# Reading a minibinder interface through single swaps

The target is an archaeal peroxiredoxin, or possibly one domain of it: MEKLGIFVTTDKYFDHVVELAKSAKRANKEVEVFLTAQGVLNVKNPRFKELLDVANVSLCEVGYKRYVGEGLDKLEKEESPVEGLTYKDFATQGKNAEILTEVDRYVVF

The starting minibinder is: NNVKEVRVKLPSGEDLVLLEGKESPAFILYKILMAALQEMENLEEALKLLEEIKRAMREAGFSEKLIRKVEDVEEMARAYFQ

A model of the two together, with the target as the first chain:
Amino acid sequence: MEKLGIFVTTDKYFDHVVELAKSAKRANKEVEVFLTAQGVLNVKNPRFKELLDVANVSLCEVGYKRYVGEGLDKLEKEESPVEGLTYKDFATQGKNAEILTEVDRYVVF
Amino acid sequence: NNVKEVRVKLPSGEDLVLLEGKESPAFILYKILMAALQEMENLEEALKLLEEIKRAMREAGFSEKLIRKVEDVEEMARAYFQ
């Protein structure tokens, strides 16, 4: 078991997401997280940086604009409004399909 | 040629076409994800489509590995539409 995907649609269970990602990293697994729908709100969670320490994180750009809506001038300049992410981490379902193809398991929140 | 085809009609009237052996697994799954999560209006429609896709994939002889990924899409739909 080498790669774990985590699909996050809500801001309600982020503590569990972080702890799962940390546990998987301790087990020497590569962790890919995709934030969509209201799950994009988790970029504002105080623990978001802990997730970045143990996982590759990407998110739905449309959802970010709808639910977070901060620093959009940076996105227009192809820069990230979220510390620890790059512009390329603001993605679509194409990235989710790549993760789904590559991971051994994909856990859904 | 060893290309296997699934063709499923969408509510728009367009066909969802999946070609195992010609299209990459990622592209096949992308089209399924877009159809289920972005083109369906609710969970009931999404699950009905995904079941039809899985049935057609089994009949056409698609790999079990790829069919199991569609089950993951079903779980994503349950979370996405909630």
């Amino acid at each position: 078991m080498e790669k774990l995907g985590i699909f996050v649609t809500t801001d309600k269970y982020f503590d569990h997401v972080v702890e799962l990602a940390k546990s998987a990293k301790r087990a020497n697994k590569e962790v890919e997280v995709f934030l969509t729908a209201q799950g994009v709100l988790n970029v504002k969670n105080p623990r978001f940086k802990e997730l970045l320490d143990v996982a590759n994180v990407s998110l739905c750009e449309v959802g970010y604009k709808r639910y977070v809506g901060e620093g959009l001038d940076k996105l227009e300049k192809e820069e990230s409004p979220v510390e620890g992410l790059t512009y390329k981490d603001f993605a679509t379902q194409g990235k989710n399909a790549e993760i789904l193809t590559e991971v051994d398991r994909y856990v859904v929140f | 040629n060893n290309v296997k085809e699934v063709r499923v009609k969408l509510p728009s009237g367009e066909d969802l076409v999946l070609l195992e052996g010609k299209e990459s697994p990622a592209f096949i799954l992308y089209k399924i994800l877009m159809a289920a999560l972005q083109e369906m209006e609710n969970l009931e429609e999404a699950l009905k489509l995904l079941e039809e896709i899985k049935r057609a994939m089994r009949e056409a002889g698609f790999s079990e590995k790829l069919i199991r990924k569609v089950e993951d899409v079903e779980e994503m739909a349950r979370a996405y539409f909630q």

All structures here are computed, and every verdict on binding is a prediction drawn from a modeled interface rather than a measurement.

## A79S

What happens when A79, in the binder's third helix, becomes serine? The swap is computed to be strongly unfavorable. The alanine rests against the target's T9 and hydrogen-bonds to it through the backbone, whereas the variant has no reliable bound arrangement. Serine keeps the same backbone atoms, so its polar hydroxyl or weaker helix preference may be responsible.

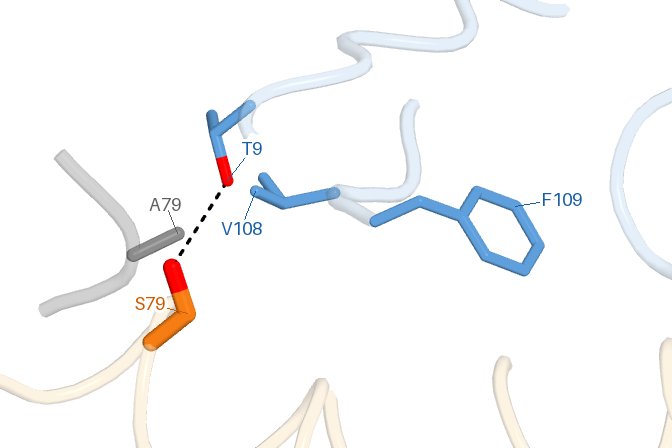
Binder swap A79S near target T9, V108 and F109, with the old side chain in gray, the new one in orange and target residues in blue. These views use one predicted model apiece and draw its polar contacts as dashes; only those that persist from model to model count as bonds in the text.

## L29A

How does alanine compare with L29 in the binder's first helix? It is expected to reduce affinity sharply. Leucine lies against the target's L100 and T101, and without it the model cannot place the binder with confidence. A methyl group probably falls short of that surface, giving up hydrophobic packing.

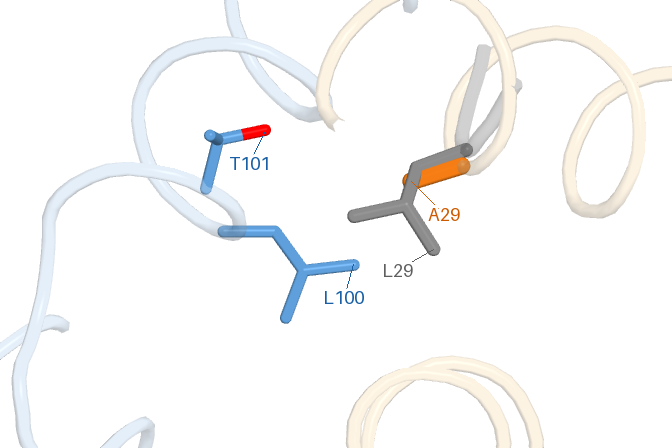
Binder swap L29A beside target L100 and T101.

## A26W

What does tryptophan do at binder position 26, a turn earlier in that helix? The predicted effect is strongly negative. Alanine sits against the target's T101, while the tryptophan variant finds no convincing pose. The bulky indole may need more room than the gap between the helices offers.

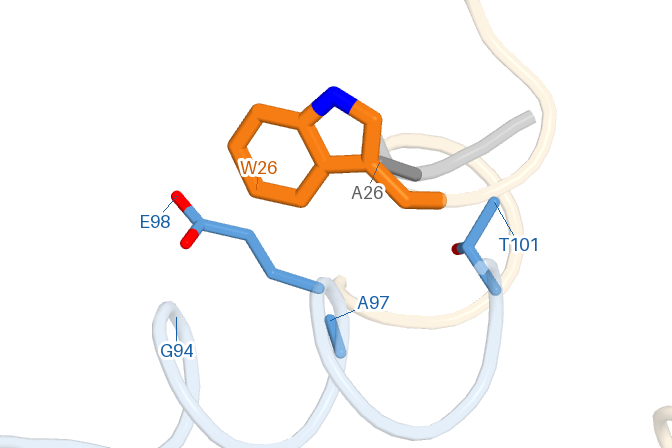
Binder swap A26W with target G94, A97, E98 and T101.

## Y80H

How does the binder respond to histidine in place of Y80, in its third helix? The variant is expected to be a much weaker binder. Tyrosine only grazes the target's T9 and T36, yet its replacement leaves the docking uncertain. Such light contacts do not explain so large a loss, though the smaller, more polar ring could also affect the binder's own packing.

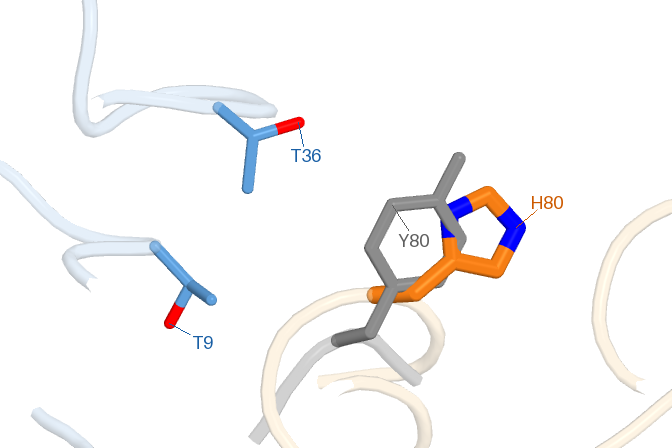
Binder swap Y80H near target T9 and T36.

## A79E

What about glutamate at binder position 79? This is computed to be highly unfavorable. Alanine's packing and backbone hydrogen bond with the target's T9 give way to an unresolved pose. Burying a charge could be costly, but neutral serine also fares badly, so charge is unlikely to be the whole explanation.

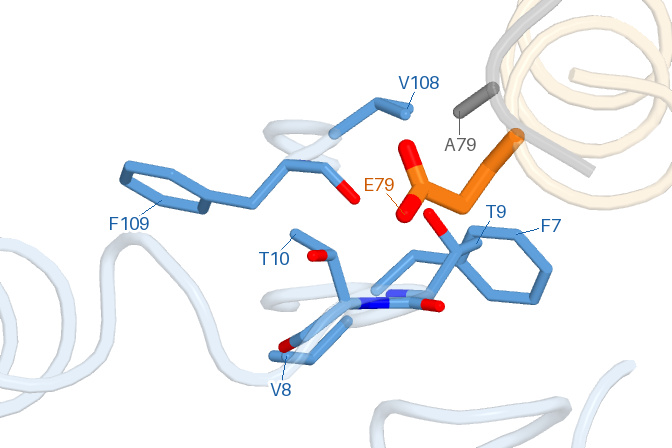
Binder swap A79E among target F7, T9, V108 and F109.

## M76L

What follows from exchanging M76, in the binder's third helix, for leucine? A large drop in affinity is expected. Methionine nestles against the target's F7, L100 and Y106, but leucine yields no trustworthy complex. Both are hydrophobic, which points to shape: a flexible, unbranched chain may fit among aromatic rings where a forked one cannot.

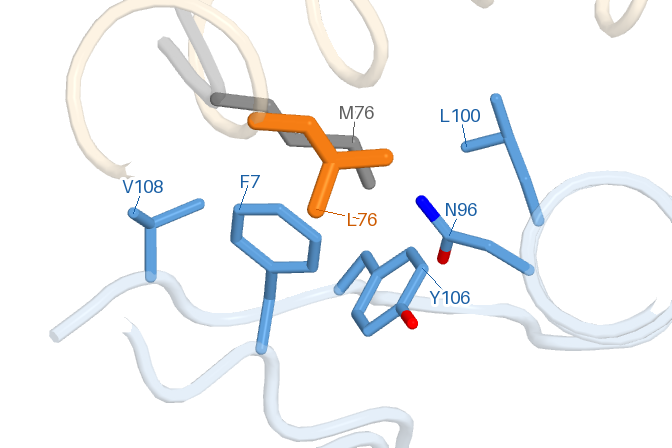
Binder swap M76L with target F7, L100 and Y106.

## Y30Q

How does glutamine fare in place of Y30 in the binder's first helix? The predicted effect is negative and large. Tyrosine covers the target's Q93 and G94, and the variant lacks a well-defined binding mode. Glycine leaves a flat patch on a helix, which a ring probably covers better than a flexible polar chain.

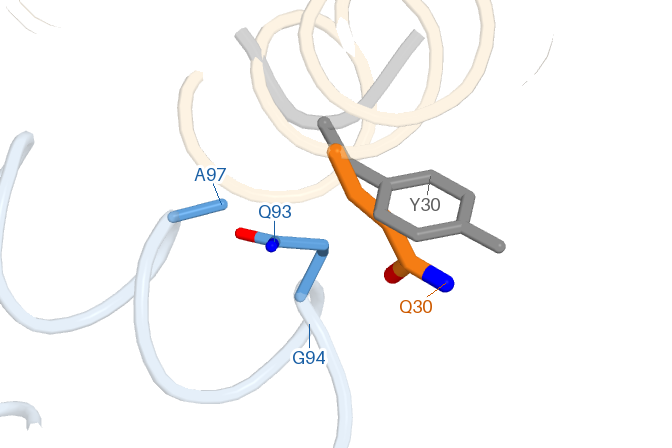
Binder swap Y30Q beside target Q93, G94 and A97.

## K69F

What is the effect of phenylalanine at K69, in the binder's third helix? It is expected to reduce affinity greatly. Lysine leans on the target's L100 and hydrogen-bonds to the backbone of L100 and V103; with phenylalanine, the binder's placement becomes doubtful. Backbone carbonyls at the end of a helix are good partners for an amino group, and a phenyl ring cannot replace that donor. The starting design remains the incumbent.

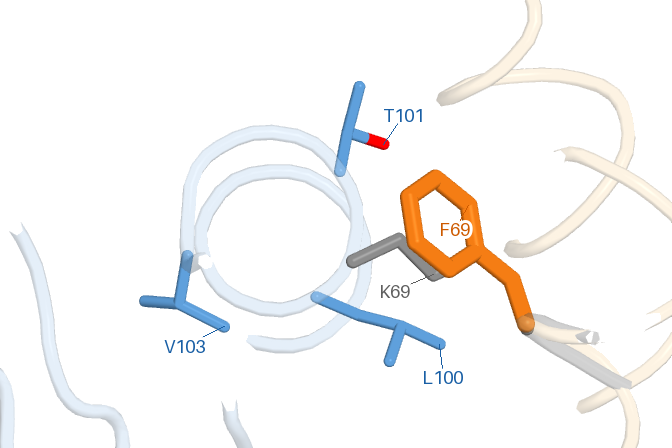
Binder swap K69F near target L100, T101 and V103.

## N42S

What happens when N42, in a binder loop, becomes serine? The swap is computed to be favorable. Neither residue makes a lasting contact with the target, so contacts do not explain the gain. An indirect effect on the loop or the neighboring helices is possible. N42S is carried forward in the new incumbent.

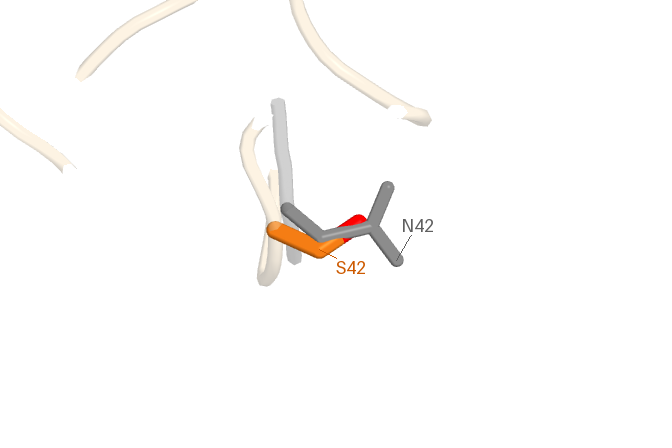
Binder swap N42S, with no target residue close enough to show.

## A26V

How does valine at binder position 26 compare with the incumbent's alanine? It is expected to enhance affinity. In the incumbent, alanine just brushes the target's A97 and T101, whereas valine packs against A97, E98 and T101. Taken with the tryptophan result, this suggests a shallow space that rewards a little more hydrophobic bulk but cannot take a large ring. The incumbent now carries N42S + A26V.

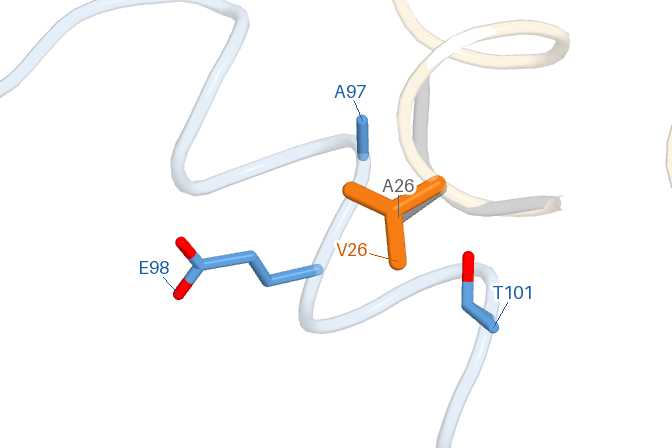
Binder swap A26V against target A97, E98 and T101.

## R58K

What does lysine do in place of R58 in the binder's second helix? The predicted effect is essentially neutral. Neither side chain engages the target consistently, and the positive charge is preserved, which fits the lack of change. The incumbent keeps its arginine.

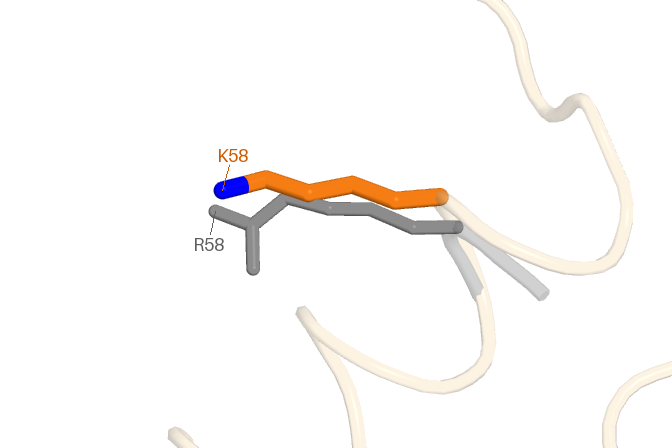
Binder swap R58K, with no target residue within drawing range.

## K69F with N42S + A26V in place

How does phenylalanine at binder position 69 behave in the current incumbent? Once more, the variant is expected to be a far weaker binder. Lysine still touches the target's L100 and bonds to the backbone of L100 and V103, and the variant again has no dependable pose. The same result in both backgrounds supports the inference that these hydrogen bonds help anchor the binder.

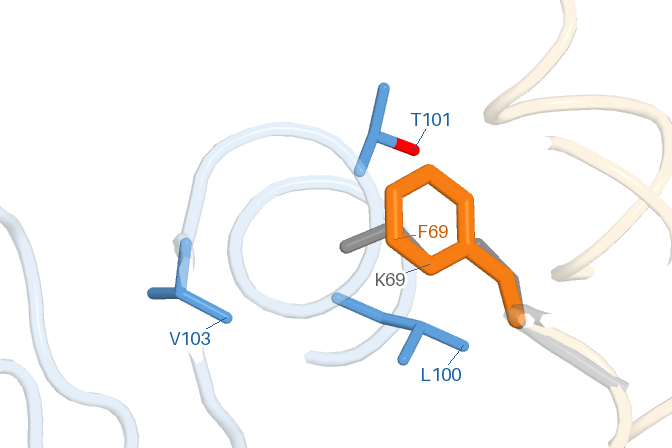
Binder swap K69F alongside target L100, T101 and V103.

## L37F

What comes of phenylalanine at L37 in the binder's first helix? It is computed to be unfavorable. Leucine and phenylalanine both merely skim the target's F7 and Q93, so the ring adds no real packing. Elsewhere, the binder's Y80 loses the contact it makes with the target's T36 in the incumbent. The extra bulk may nudge its neighbors, a reminder to look beyond the swapped residue.

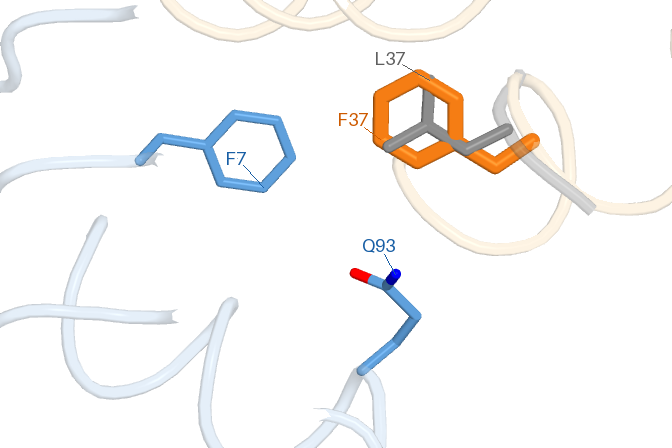
Binder swap L37F near target F7 and Q93.

## L33E

How does the first helix of the binder respond to glutamate at L33? The swap is expected to reduce affinity severely. Leucine presses against the target's N96 and A97, while the glutamate variant cannot be docked with confidence. A carboxylate here would probably give up its surrounding water without finding a positive partner.

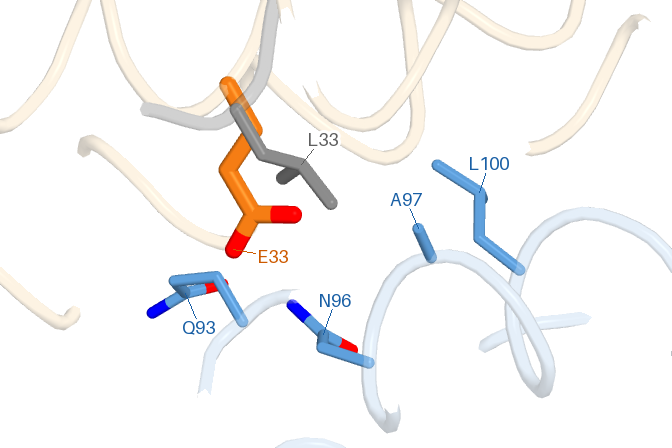
Binder swap L33E with target Q93, N96, A97 and L100.

## A79K

What does lysine bring to binder position 79? The predicted effect is negative, though milder than with serine or glutamate in the starting design. Lysine keeps contact with the target's T9 and reaches V108 and F109, but the backbone hydrogen bond to T9 disappears. Accommodating the longer chain may shift the helix, and the added packing apparently does not repay the lost bond.

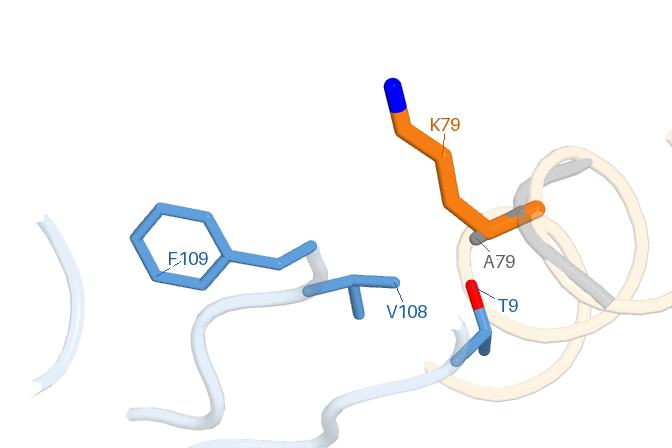
Binder swap A79K beside target T9, V108 and F109.

## M76F

How does phenylalanine compare with methionine at binder position 76? The variant is expected to be a considerably weaker binder. The incumbent's methionine fits against the target's F7 and Y106, but no credible pose emerges with the ring. Since leucine also fares badly, this site seems to need methionine's slender flexibility as well as its hydrophobicity.

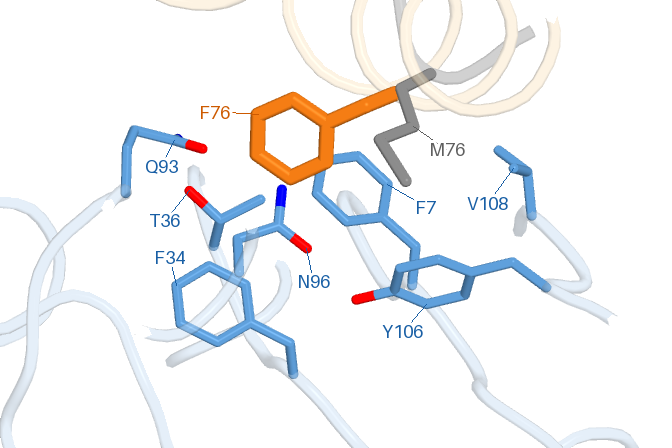
Binder swap M76F among target F7, Y106 and V108.

## A79M

What happens with methionine at binder position 79? It is computed to be very unfavorable. Alanine's close contact and backbone bond with the target's T9 are replaced by an uncertain pose. Polar, acidic, basic and hydrophobic replacements all lose to alanine, suggesting that its tiny side chain lets the backbone approach T9. The contacts do not explain why lysine suffers least.

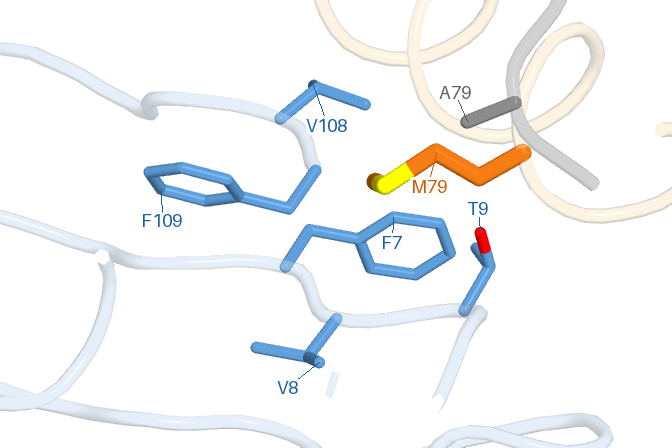
Binder swap A79M near target F7, T9, V108 and F109.

## The final design

The best design overall carries N42S + A26V. It has a confidently modeled interface and is expected to be a much stronger binder than the starting design.

Its sequence is: NNVKEVRVKLPSGEDLVLLEGKESPVFILYKILMAALQEMESLEEALKLLEEIKRAMREAGFSEKLIRKVEDVEEMARAYFQ

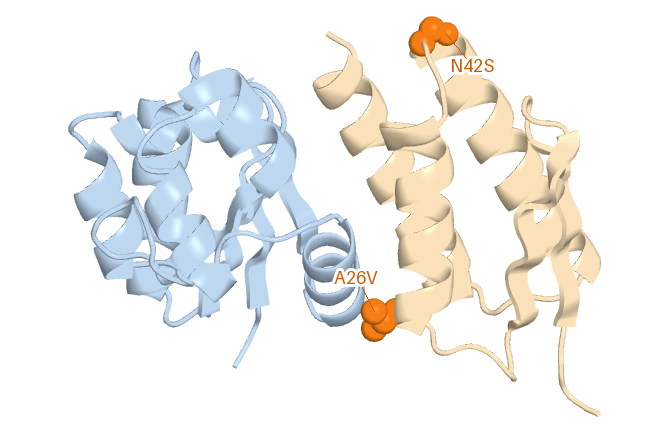
The final complex, with the target in pale blue, the binder in pale orange and the side chains changed by N42S + A26V as orange spheres.

## What this target wants from a binder

The predictions favor a close fit between the binder's first helix and the target helix running from Q93 to T101. That means a compact hydrophobic residue such as valine at binder position 26, leucines at 29 and 33, and tyrosine at 30 over the target's Q93 and G94. The binder's M34 also touches Q93, though no trial tests it.

In the binder's third helix, they favor lysine at 69 to bond with the backbone of target L100 and V103, and methionine at 76 against target F7 and Y106. Alanine is preferred at 79 beside target T9, and tyrosine at 80, where it finally rests on target T36 and A37. The binder's D72 and E75 contact target L100 and V108 respectively, but are untested. Away from the interface, serine is favored at binder position 42 for reasons the contacts leave open.

The predictions argue against large rings at binder positions 26, 37, 69 and 76, and against a branched chain at 76. They also disfavor trimming L29, putting a negative charge at 33, exchanging Y30 or Y80 for smaller polar residues, and enlarging A79. Extra bulk is predicted to help only where it fills a gap while leaving existing packing and hydrogen bonds intact.